# Nanobody substitutions against a ModE-family regulator

The site on this target, a putative ModE-family transcriptional regulator from Chthoniobacter, is a helical surface where hydrocarbon side chains lie among amides and charges. A binder must cover the nonpolar parts while leaving the polar groups a partner or access to water. Nothing here has been assayed: all structures and effects on binding are model predictions.

Target sequence: MTEPTLKVRVRIMNDEQIAFGPGKAQLLESLLATGSLNRTASLMKMSYVKALSLARTMNEQFAQPLVELARGGKQGGGTHVTELGRKVLAEYQAMADATEKAARPSWLRLRKLLRA

Starting nanobody (VHH): DVQLVESGGGLVQPGGSLRLSCAASGRTSGILLMGWFRQAPGKEREFVVAISYFGLTLDAVSLEGRFTISRDNAKNTVYLQINSLRPEDTAVYYCASAKDIEGIDYGAPSEWDYWGQGTLVTVSS

Predicted structure:
Amino acid sequence: MTEPTLKVRVRIMNDEQIAFGPGKAQLLESLLATGSLNRTASLMKMSYVKALSLARTMNEQFAQPLVELARGGKQGGGTHVTELGRKVLAEYQAMADATEKAARPSWLRLRKLLRA
Amino acid sequence: DVQLVESGGGLVQPGGSLRLSCAASGRTSGILLMGWFRQAPGKEREFVVAISYFGLTLDAVSLEGRFTISRDNAKNTVYLQINSLRPEDTAVYYCASAKDIEGIDYGAPSEWDYWGQGTLVTVSS
Repeated sequence: MTEPTLKVRVRIMNDEQIAFGPGKAQLLESLLATGSLNRTASLMKMSYVKALSLARTMNEQFAQPLVELARGGKQGGGTHVTELGRKVLAEYQAMADATEKAARPSWLRLRKLLRA
Repeated sequence: DVQLVESGGGLVQPGGSLRLSCAASGRTSGILLMGWFRQAPGKEREFVVAISYFGLTLDAVSLEGRFTISRDNAKNTVYLQINSLRPEDTAVYYCASAKDIEGIDYGAPSEWDYWGQGTLVTVSS
């Protein structure tokens, strides 16, 4: 019943490090929705330490932080996406969308060659 | 404007599975969240599950993980896999989308911008 699908994953590389990609985009989505790094770790099924590391390494890749990590971390709240973080997420989503659209003619031709 | 069209509803037996689809069309750029609500006879519309553009899943705690959502951004389509169907799952299932995920009370229908017409799922006894 299910047809083959195209998944396009864009990664922005700085040397061998991922400056931004689908995981960091999902981090921003979750922080926008919840305002909480603790809840984000739970939603993304990772430890708090790993979620914090992801947020910190993301911030290091940009001229200014994409997220403001709360001092003290009360109730897991107080983590905010900055204005730069919102802009990066919006541009990244636009880039992902444009990439999938550009690939569509070739994808449709390739799809016909896949086993039914 | 955004149009949402659900499909895949029907009559199923208890214990069975069903896969619903929701295709979005129109001005779909900027839609960050897509999800599913349901409305059983005599009850209010209740949140089931949602998924963000990059795959963040938001589930209703009361549904015990029997509902799985996935998203195909190339087709602007979301899917709802319903497993271990029970008679109490009988409802009209509605697709919804939201352009803003920040601070959203995703369980509240009023927070969602666009709605489909619904597809009926009937689980026979």

Numbering is sequential along each chain and follows no antibody scheme. Residues belong to the binder unless marked as the target's. Each variant is made from, and compared with, the best design so far.

## 1. L58→I and G103→I

L58 in CDR2 rests against target L43, while G103 in CDR3 makes a backbone-to-backbone hydrogen bond with target L32. Should the binder carry L58→I and G103→I, its predicted affinity falls sharply, so the starting design stays.

The model cannot place this variant reliably. Isoleucine branches next to the backbone and may crowd the close approach that glycine allows, though either substitution could be responsible.

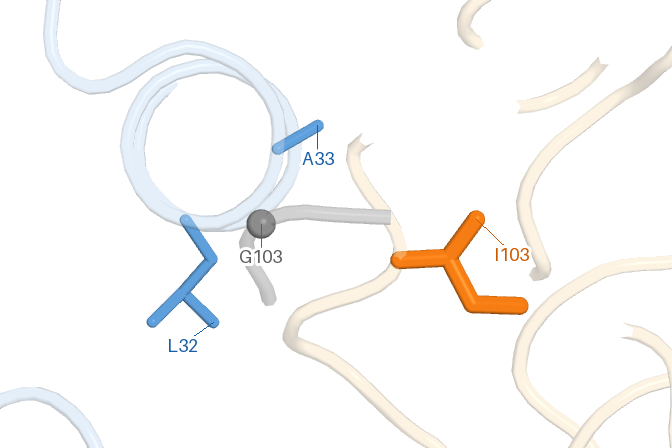
G103→I near target L32 and A33, laid onto the earlier pose, with the old side chain gray, the new one orange and target residues blue. Only one of the repeated predictions is pictured each time, with dashes for its possible hydrogen bonds; the text follows the consensus of the predictions, so the two can differ.

## 2. L56→A

L56 in CDR2 lies across target Q26, E29, S30 and L43. What L56→A produces in the model is weaker binding, and leucine is kept.

Alanine reaches only target S30. Nearby, G55 takes over from F54 in bonding through its backbone to target Q26, and L58 shifts from target L43 to A33. A methyl group probably leaves too much of this patch uncovered.

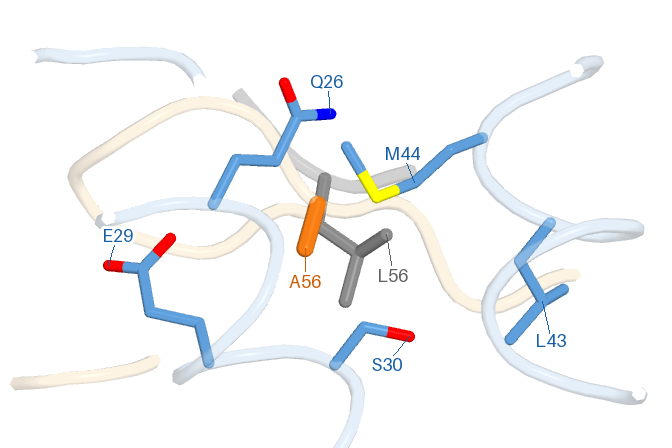
L56→A with target Q26, E29, S30, L43 and M44.

## 3. Y53→R and G103→N

Y53 in CDR2 leans on target Q93 and hydrogen-bonds through its backbone to target E29; G103 bonds to the backbone of target L32. Together, Y53→R and G103→N are expected to lower affinity greatly, and neither is kept.

No dependable complex emerges. The cause could be the exchange of a flat ring for a flexible cation, the addition of a side chain at 103, or both.

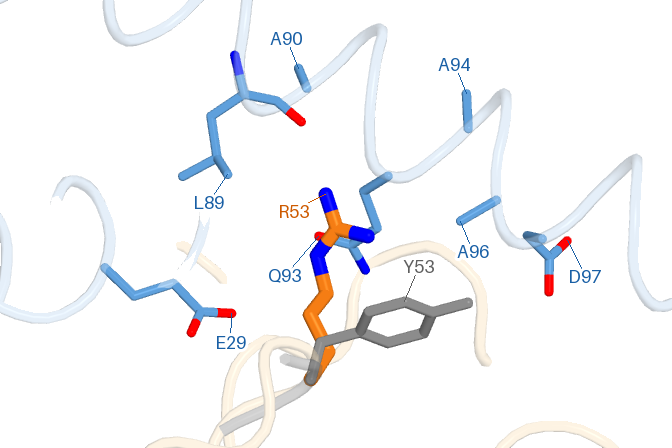
Y53→R laid onto the earlier pose, near target E29, Q93, A96 and D97.

## 4. S52→T

S52 in CDR2 hydrogen-bonds to target E29. The bottom line on S52→T is improved predicted binding, and this becomes the best design so far.

Threonine keeps the bond and also presses against target E29, as I101 now does. L56 trades that glutamate for target M44, and framework K75 loses a salt bridge to target E3. The added methyl group likely fills space and steadies the hydroxyl beside its partner.

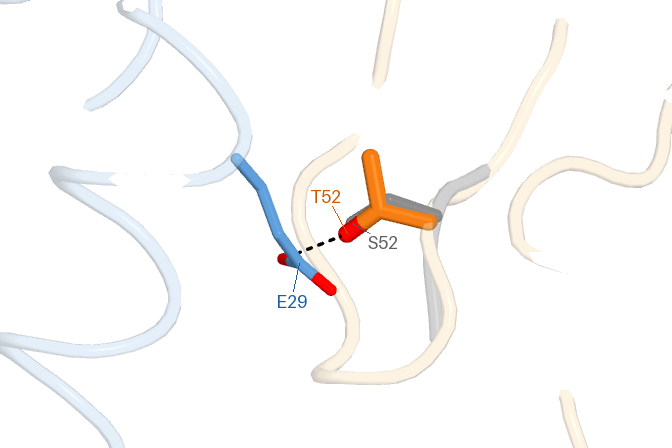
S52→T beside target E29.

## 5. L56→P

L56 now covers target Q26, S30, L43 and M44. The computed effect of L56→P on binding is strongly negative, so leucine remains.

The binder's placement becomes uncertain. Proline, like alanine, lacks leucine's reach, and its ring also removes the backbone NH and may distort CDR2.

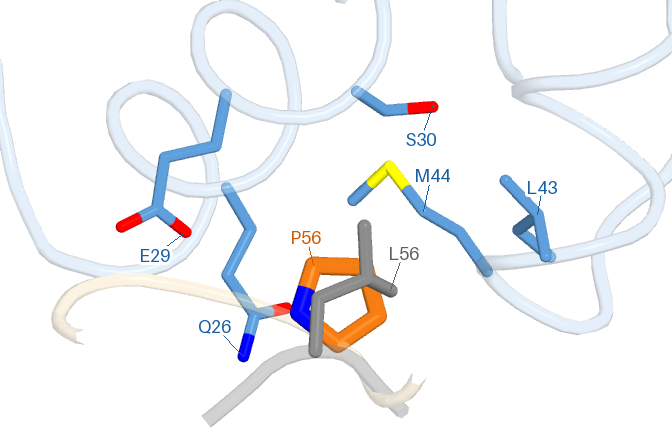
L56→P laid onto the earlier pose, with target Q26, E29, S30, L43 and M44.

## 6. K99→R and E102→P

In CDR3, K99 has no lasting contact with the target, whereas E102 touches target L32 and forms a salt bridge with target R86. For the K99→R, E102→P variant, the predicted strength of binding grows, and both are carried forward.

Neither new residue holds a contact, and the G103 backbone bond goes, as do the contacts of L56 with target M44 and L58 with target L43. In exchange, the I31 backbone bonds to target Q93, binder L32 meets target E29, and Y53 bonds to the backbone of target D97. Proline may stiffen CDR3 and help reseat the binder, but its share cannot be separated from arginine's.

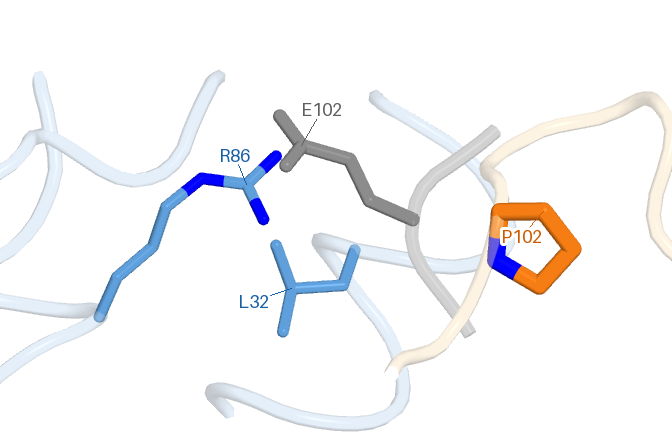
E102→P with target L32 and R86.

## 7. G30→S and I101→Y

G30 in CDR1 grazes target Q93, and I101 in CDR3 sits against target E29, L32 and A33. With G30→S and I101→Y, the binder's affinity is predicted to fall, and both are dropped.

S30 makes no consistent contact. Y101 keeps isoleucine's partners and adds a hydrogen bond to target E29, while Y106 gains one to target R39. However, binder L32 and L56 lose touch with target E29. The larger ring may displace its neighbours, or CDR1 may need glycine's flexibility.

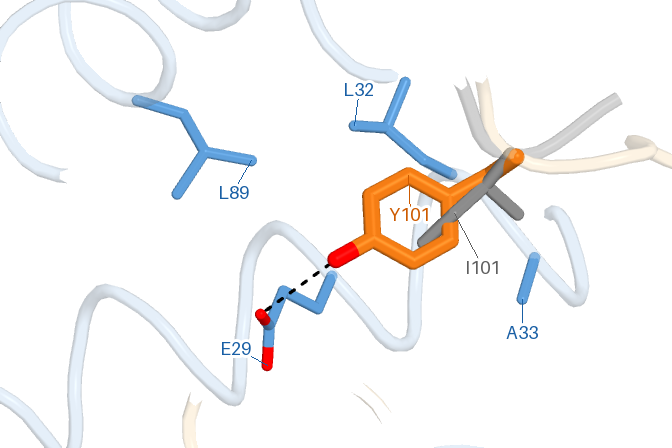
I101→Y with target E29, L32, A33 and L89.

## 8. F54→L and I101→M

F54 in CDR2 nestles among target A25, E29, L89, Y92, Q93 and A96, with backbone hydrogen bonds to target Q26 and E29. I101 touches target E29, L32 and A33. What F54→L with I101→M produces is much weaker predicted binding, so neither is adopted.

The model finds no convincing arrangement. Both replacements are nonpolar, which points to shape: leucine may underfill the space around the ring, although methionine could contribute too.

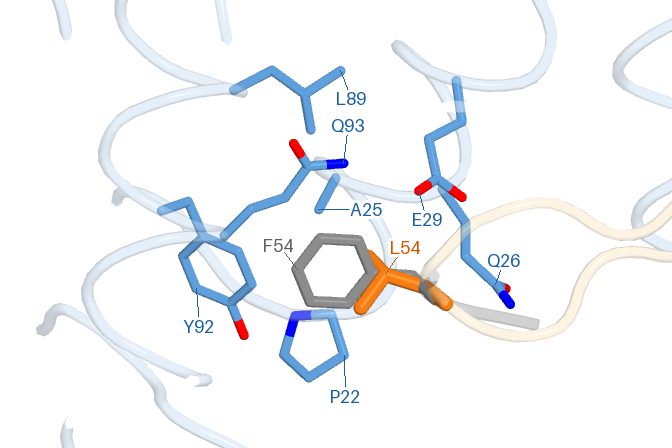
F54→L among target A25, Q26, E29, L89, Y92 and Q93.

## 9. G55→N and I104→L

G55 in CDR2 brushes target Q26 and E29, and I104 in CDR3 lies against target T34. G55→N and I104→L are expected to leave affinity about where it is, and the best design so far is unchanged.

N55 stays as peripheral as glycine. L104 exchanges the contact with target T34 for a backbone-to-backbone hydrogen bond with target A33. Both positions seem to tolerate some change, unless opposing effects cancel.

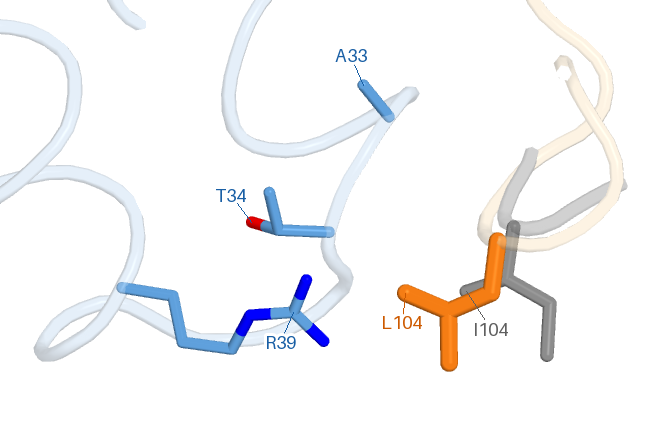
I104→L with target A33, T34 and R39.

## 10. T52→S and Y53→K

T52 both touches and hydrogen-bonds to target E29. Y53 rests on target Q93 and A96 and bonds to the backbone of target D97. The bottom line on T52→S with Y53→K is poorer predicted binding, and the pair is set aside.

S52 keeps the bond but loses the snug fit. K53 retains the contacts with target Q93 and A96 and forms salt bridges with target D97 and E100, while CDR1 rearranges its contacts. Exposed ion pairs often gain little over solvation by water. Still, undoing the favorable S52→T could explain the decline, so lysine's own effect is unclear.

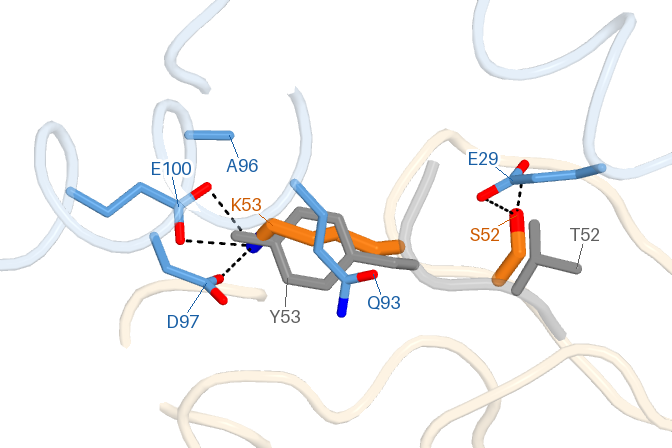
Y53→K and T52→S with target E29, Q93, A96, D97 and E100.

## 11. L32→H and F54→G

Binder L32 in CDR1 touches target E29, and the F54 ring occupies the pocket lined by target A25, L89, Y92 and A96. The modelled effect of L32→H with F54→G on binding is heavily negative, and neither is retained.

G54 preserves the backbone bonds to target Q26 and E29 but loses all of the ring's packing. H32 hydrogen-bonds to target E29 and Q93 and reaches target L89. These polar gains probably cannot repay an emptied pocket, though histidine may carry its own cost.

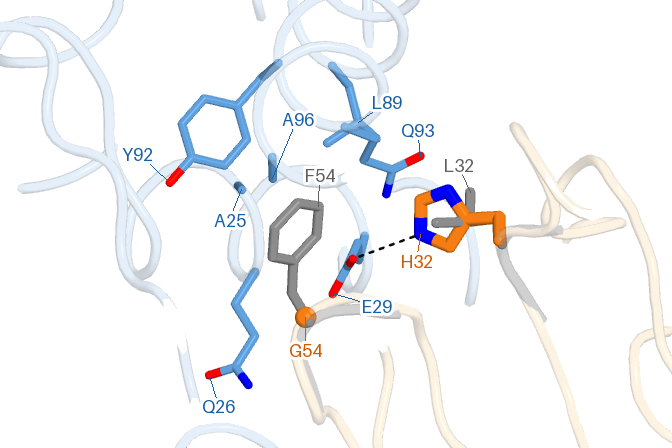
F54→G and L32→H with target A25, Q26, E29, L89, Y92, Q93 and A96.

## 12. I101→V and G103→E

I101 contacts target E29, L32 and A33, while G103 now only skims the last two. For the I101→V, G103→E variant, the predicted strength of binding shrinks drastically, and the previous design stands.

V101 is left with a faint contact to target L32. E103 bonds backbone to backbone with that leucine and touches target G35, but L56, L58 and I104 lose their contacts with target E29, A33 and T34, respectively. A carboxylate with no positive partner may unsettle the loop, and the shorter valine may add to the loss.

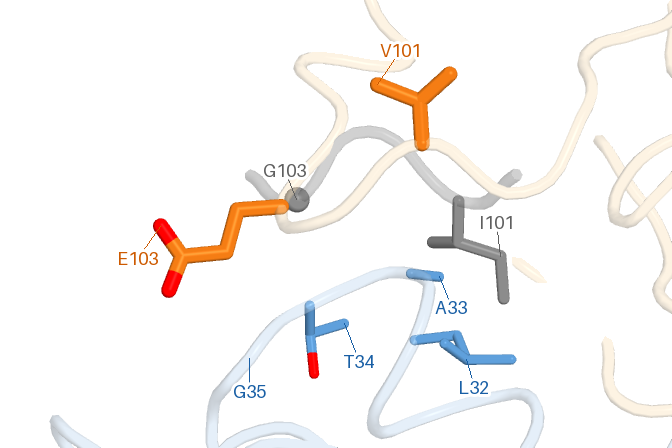
I101→V and G103→E near target L32, A33, T34 and G35, with the old binder laid onto the new pose.

## 13. F54→K

F54 sits between target A25 and E29 on one side and target L89, Y92, Q93 and A96 on the other. Should the binder carry F54→K, its affinity is predicted to plunge, so phenylalanine stays.

No trustworthy binding geometry remains, and this time the change at 54 alone accounts for it. Despite the nearby glutamate, a thin, charged chain is probably a poor fit for a largely nonpolar pocket.

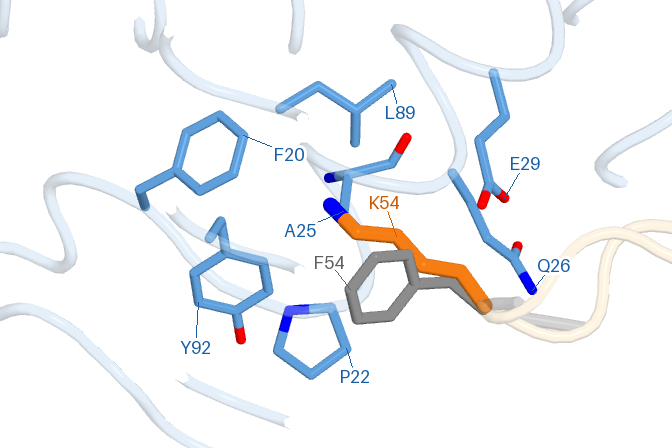
F54→K laid onto the earlier pose, among target A25, Q26, E29, L89 and Y92.

## 14. T57→S and L58→F

In CDR2, T57 is at the fringe of target L43, and L58 lies against target A33. What T57→S with L58→F produces is weaker computed binding, and both are discarded.

S57 stays marginal, while F58 spans target A33 and L43. Meanwhile I104 loses target T34 and Y106 loses target A33. The ring may gain its surface at the expense of CDR3, although serine could also loosen CDR2.

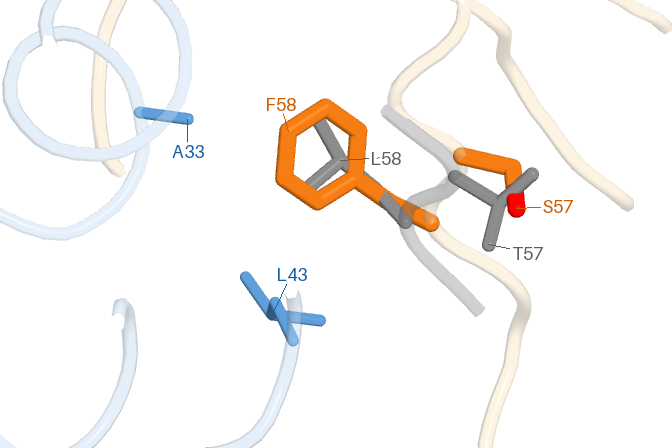
L58→F and T57→S with target A33 and L43.

## 15. F54→I

The F54 ring contacts the pocket walls, including target L89 and Y92. F54→I in the binder is expected to lower affinity steeply, and it is not taken up.

The model again fails to settle on a complex. Isoleucine is thoroughly hydrophobic, so that property is evidently not enough. Together with the leucine, glycine and lysine variants, this suggests a need for a broad, flat ring.

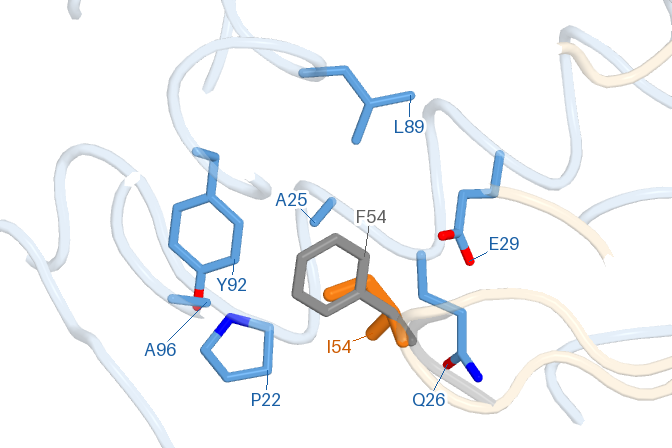
F54→I with target P22, A25, Q26, E29, L89, Y92 and A96.

## 16. I101→V and I104→G

I101 touches target E29, L32 and A33, and I104 touches target T34. The bottom line on I101→V with I104→G is improved predicted binding, making this the best design so far.

V101 contacts just target A33, and G104 only grazes target A33 and T34. Elsewhere, binder L32 reaches target L32, G30 replaces I31 in bonding to target Q93, and the Y53 bond moves from the backbone of target D97 to its side chain. A slimmer CDR3 may let the other loops seat better, though neither substitution is tested alone. Valine's presence here also casts suspicion on G103→E in variant 12.

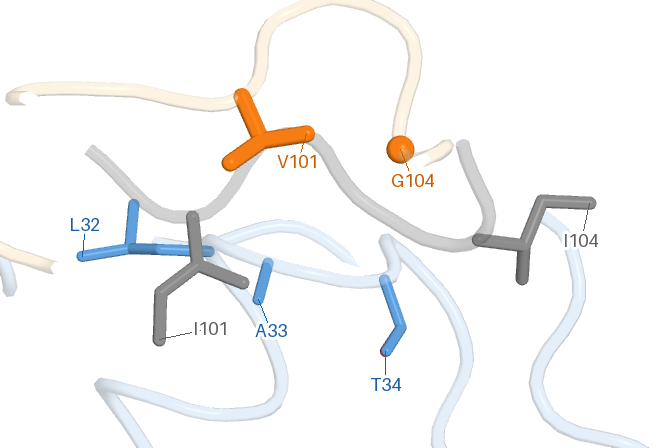
I101→V and I104→G near target L32, A33 and T34, with the old binder laid onto the new pose.

## 17. Y53→S and L58→V

Y53 lies on target Q93 and hydrogen-bonds to target D97 and, through its backbone, to target E29. L58 is back against target L43. The predicted effect of Y53→S with L58→V on binding is severely negative, so both original residues stay.

The model gives no reliable docking. Serine keeps a hydroxyl but probably cannot reach target D97, and valine may fall short of target L43. Either loss could matter.

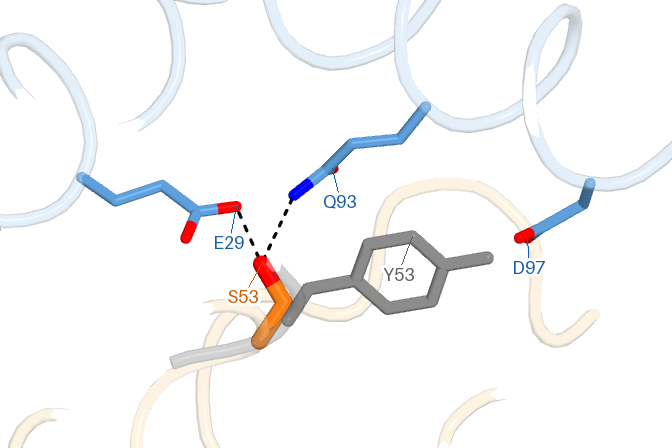
Y53→S with target E29, Q93 and D97.

## 18. T52→H

T52 fits against target E29 and hydrogen-bonds to it. For the T52→H variant, the computed strength of binding shrinks greatly, and threonine is retained.

The complex is too uncertain to assign contacts. Histidine can donate a hydrogen bond, but its ring is probably too bulky for a space that accepts serine and threonine.

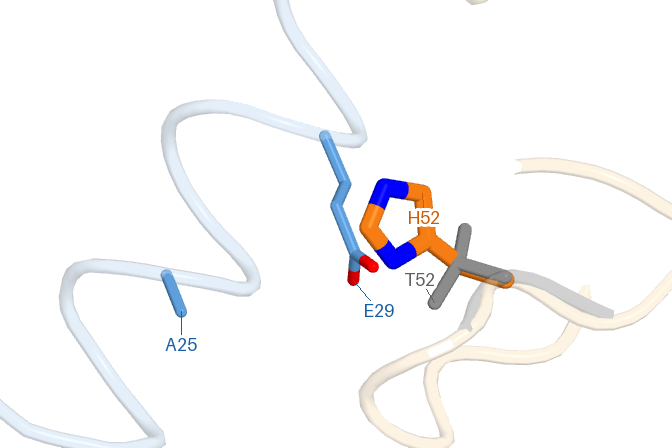
T52→H laid onto the earlier pose, with target A25 and E29.

## The resulting design

The best design overall is variant 16, which carries S52→T, K99→R, I101→V, E102→P and I104→G. It is predicted to bind far better than the start, with a confidently modelled interface.

Final sequence: DVQLVESGGGLVQPGGSLRLSCAASGRTSGILLMGWFRQAPGKEREFVVAITYFGLTLDAVSLEGRFTISRDNAKNTVYLQINSLRPEDTAVYYCASARDVPGGDYGAPSEWDYWGQGTLVTVSS

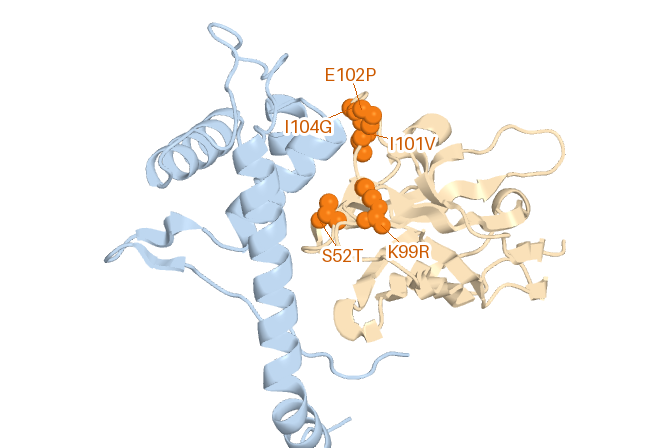
The whole final complex, with the target pale blue, the binder pale orange and side chains that differ from the start as orange spheres.

## What the predictions favor at this site

CDR2 carries the interface. The predictions favor phenylalanine at 54, filling the pocket of target A25, L89, Y92 and A96 while its backbone bonds to target Q26 and E29. Position 52 suits a small hydroxyl-bearing residue facing target E29, with threonine ahead of serine. Position 56 needs leucine's nonpolar reach toward target L43 and M44. Tyrosine at 53, against target Q93 and D97, and leucine at 58, against target L43, are also worth keeping, although they were only ever replaced in paired substitutions.

The other loops play supporting roles. In CDR1, the G30 backbone bonds to target Q93, and binder L32 touches target E29 and L32. The favored CDR3 is compact, with V101, P102, G103 and G104. V101 and Y106 cover target A33, Y106 also meets target T34, and D100 supplies the salt bridge to target R86.

The predictions argue against aliphatic or charged replacements at 54, bulk at 52, and alanine or proline at 56. Side chains at 103 deserve caution, since every variant with one fares far worse, though always alongside another change. New hydrogen bonds and salt bridges do not by themselves signal better predicted binding here, and are best sought only where they leave the nonpolar fit of CDR2 intact.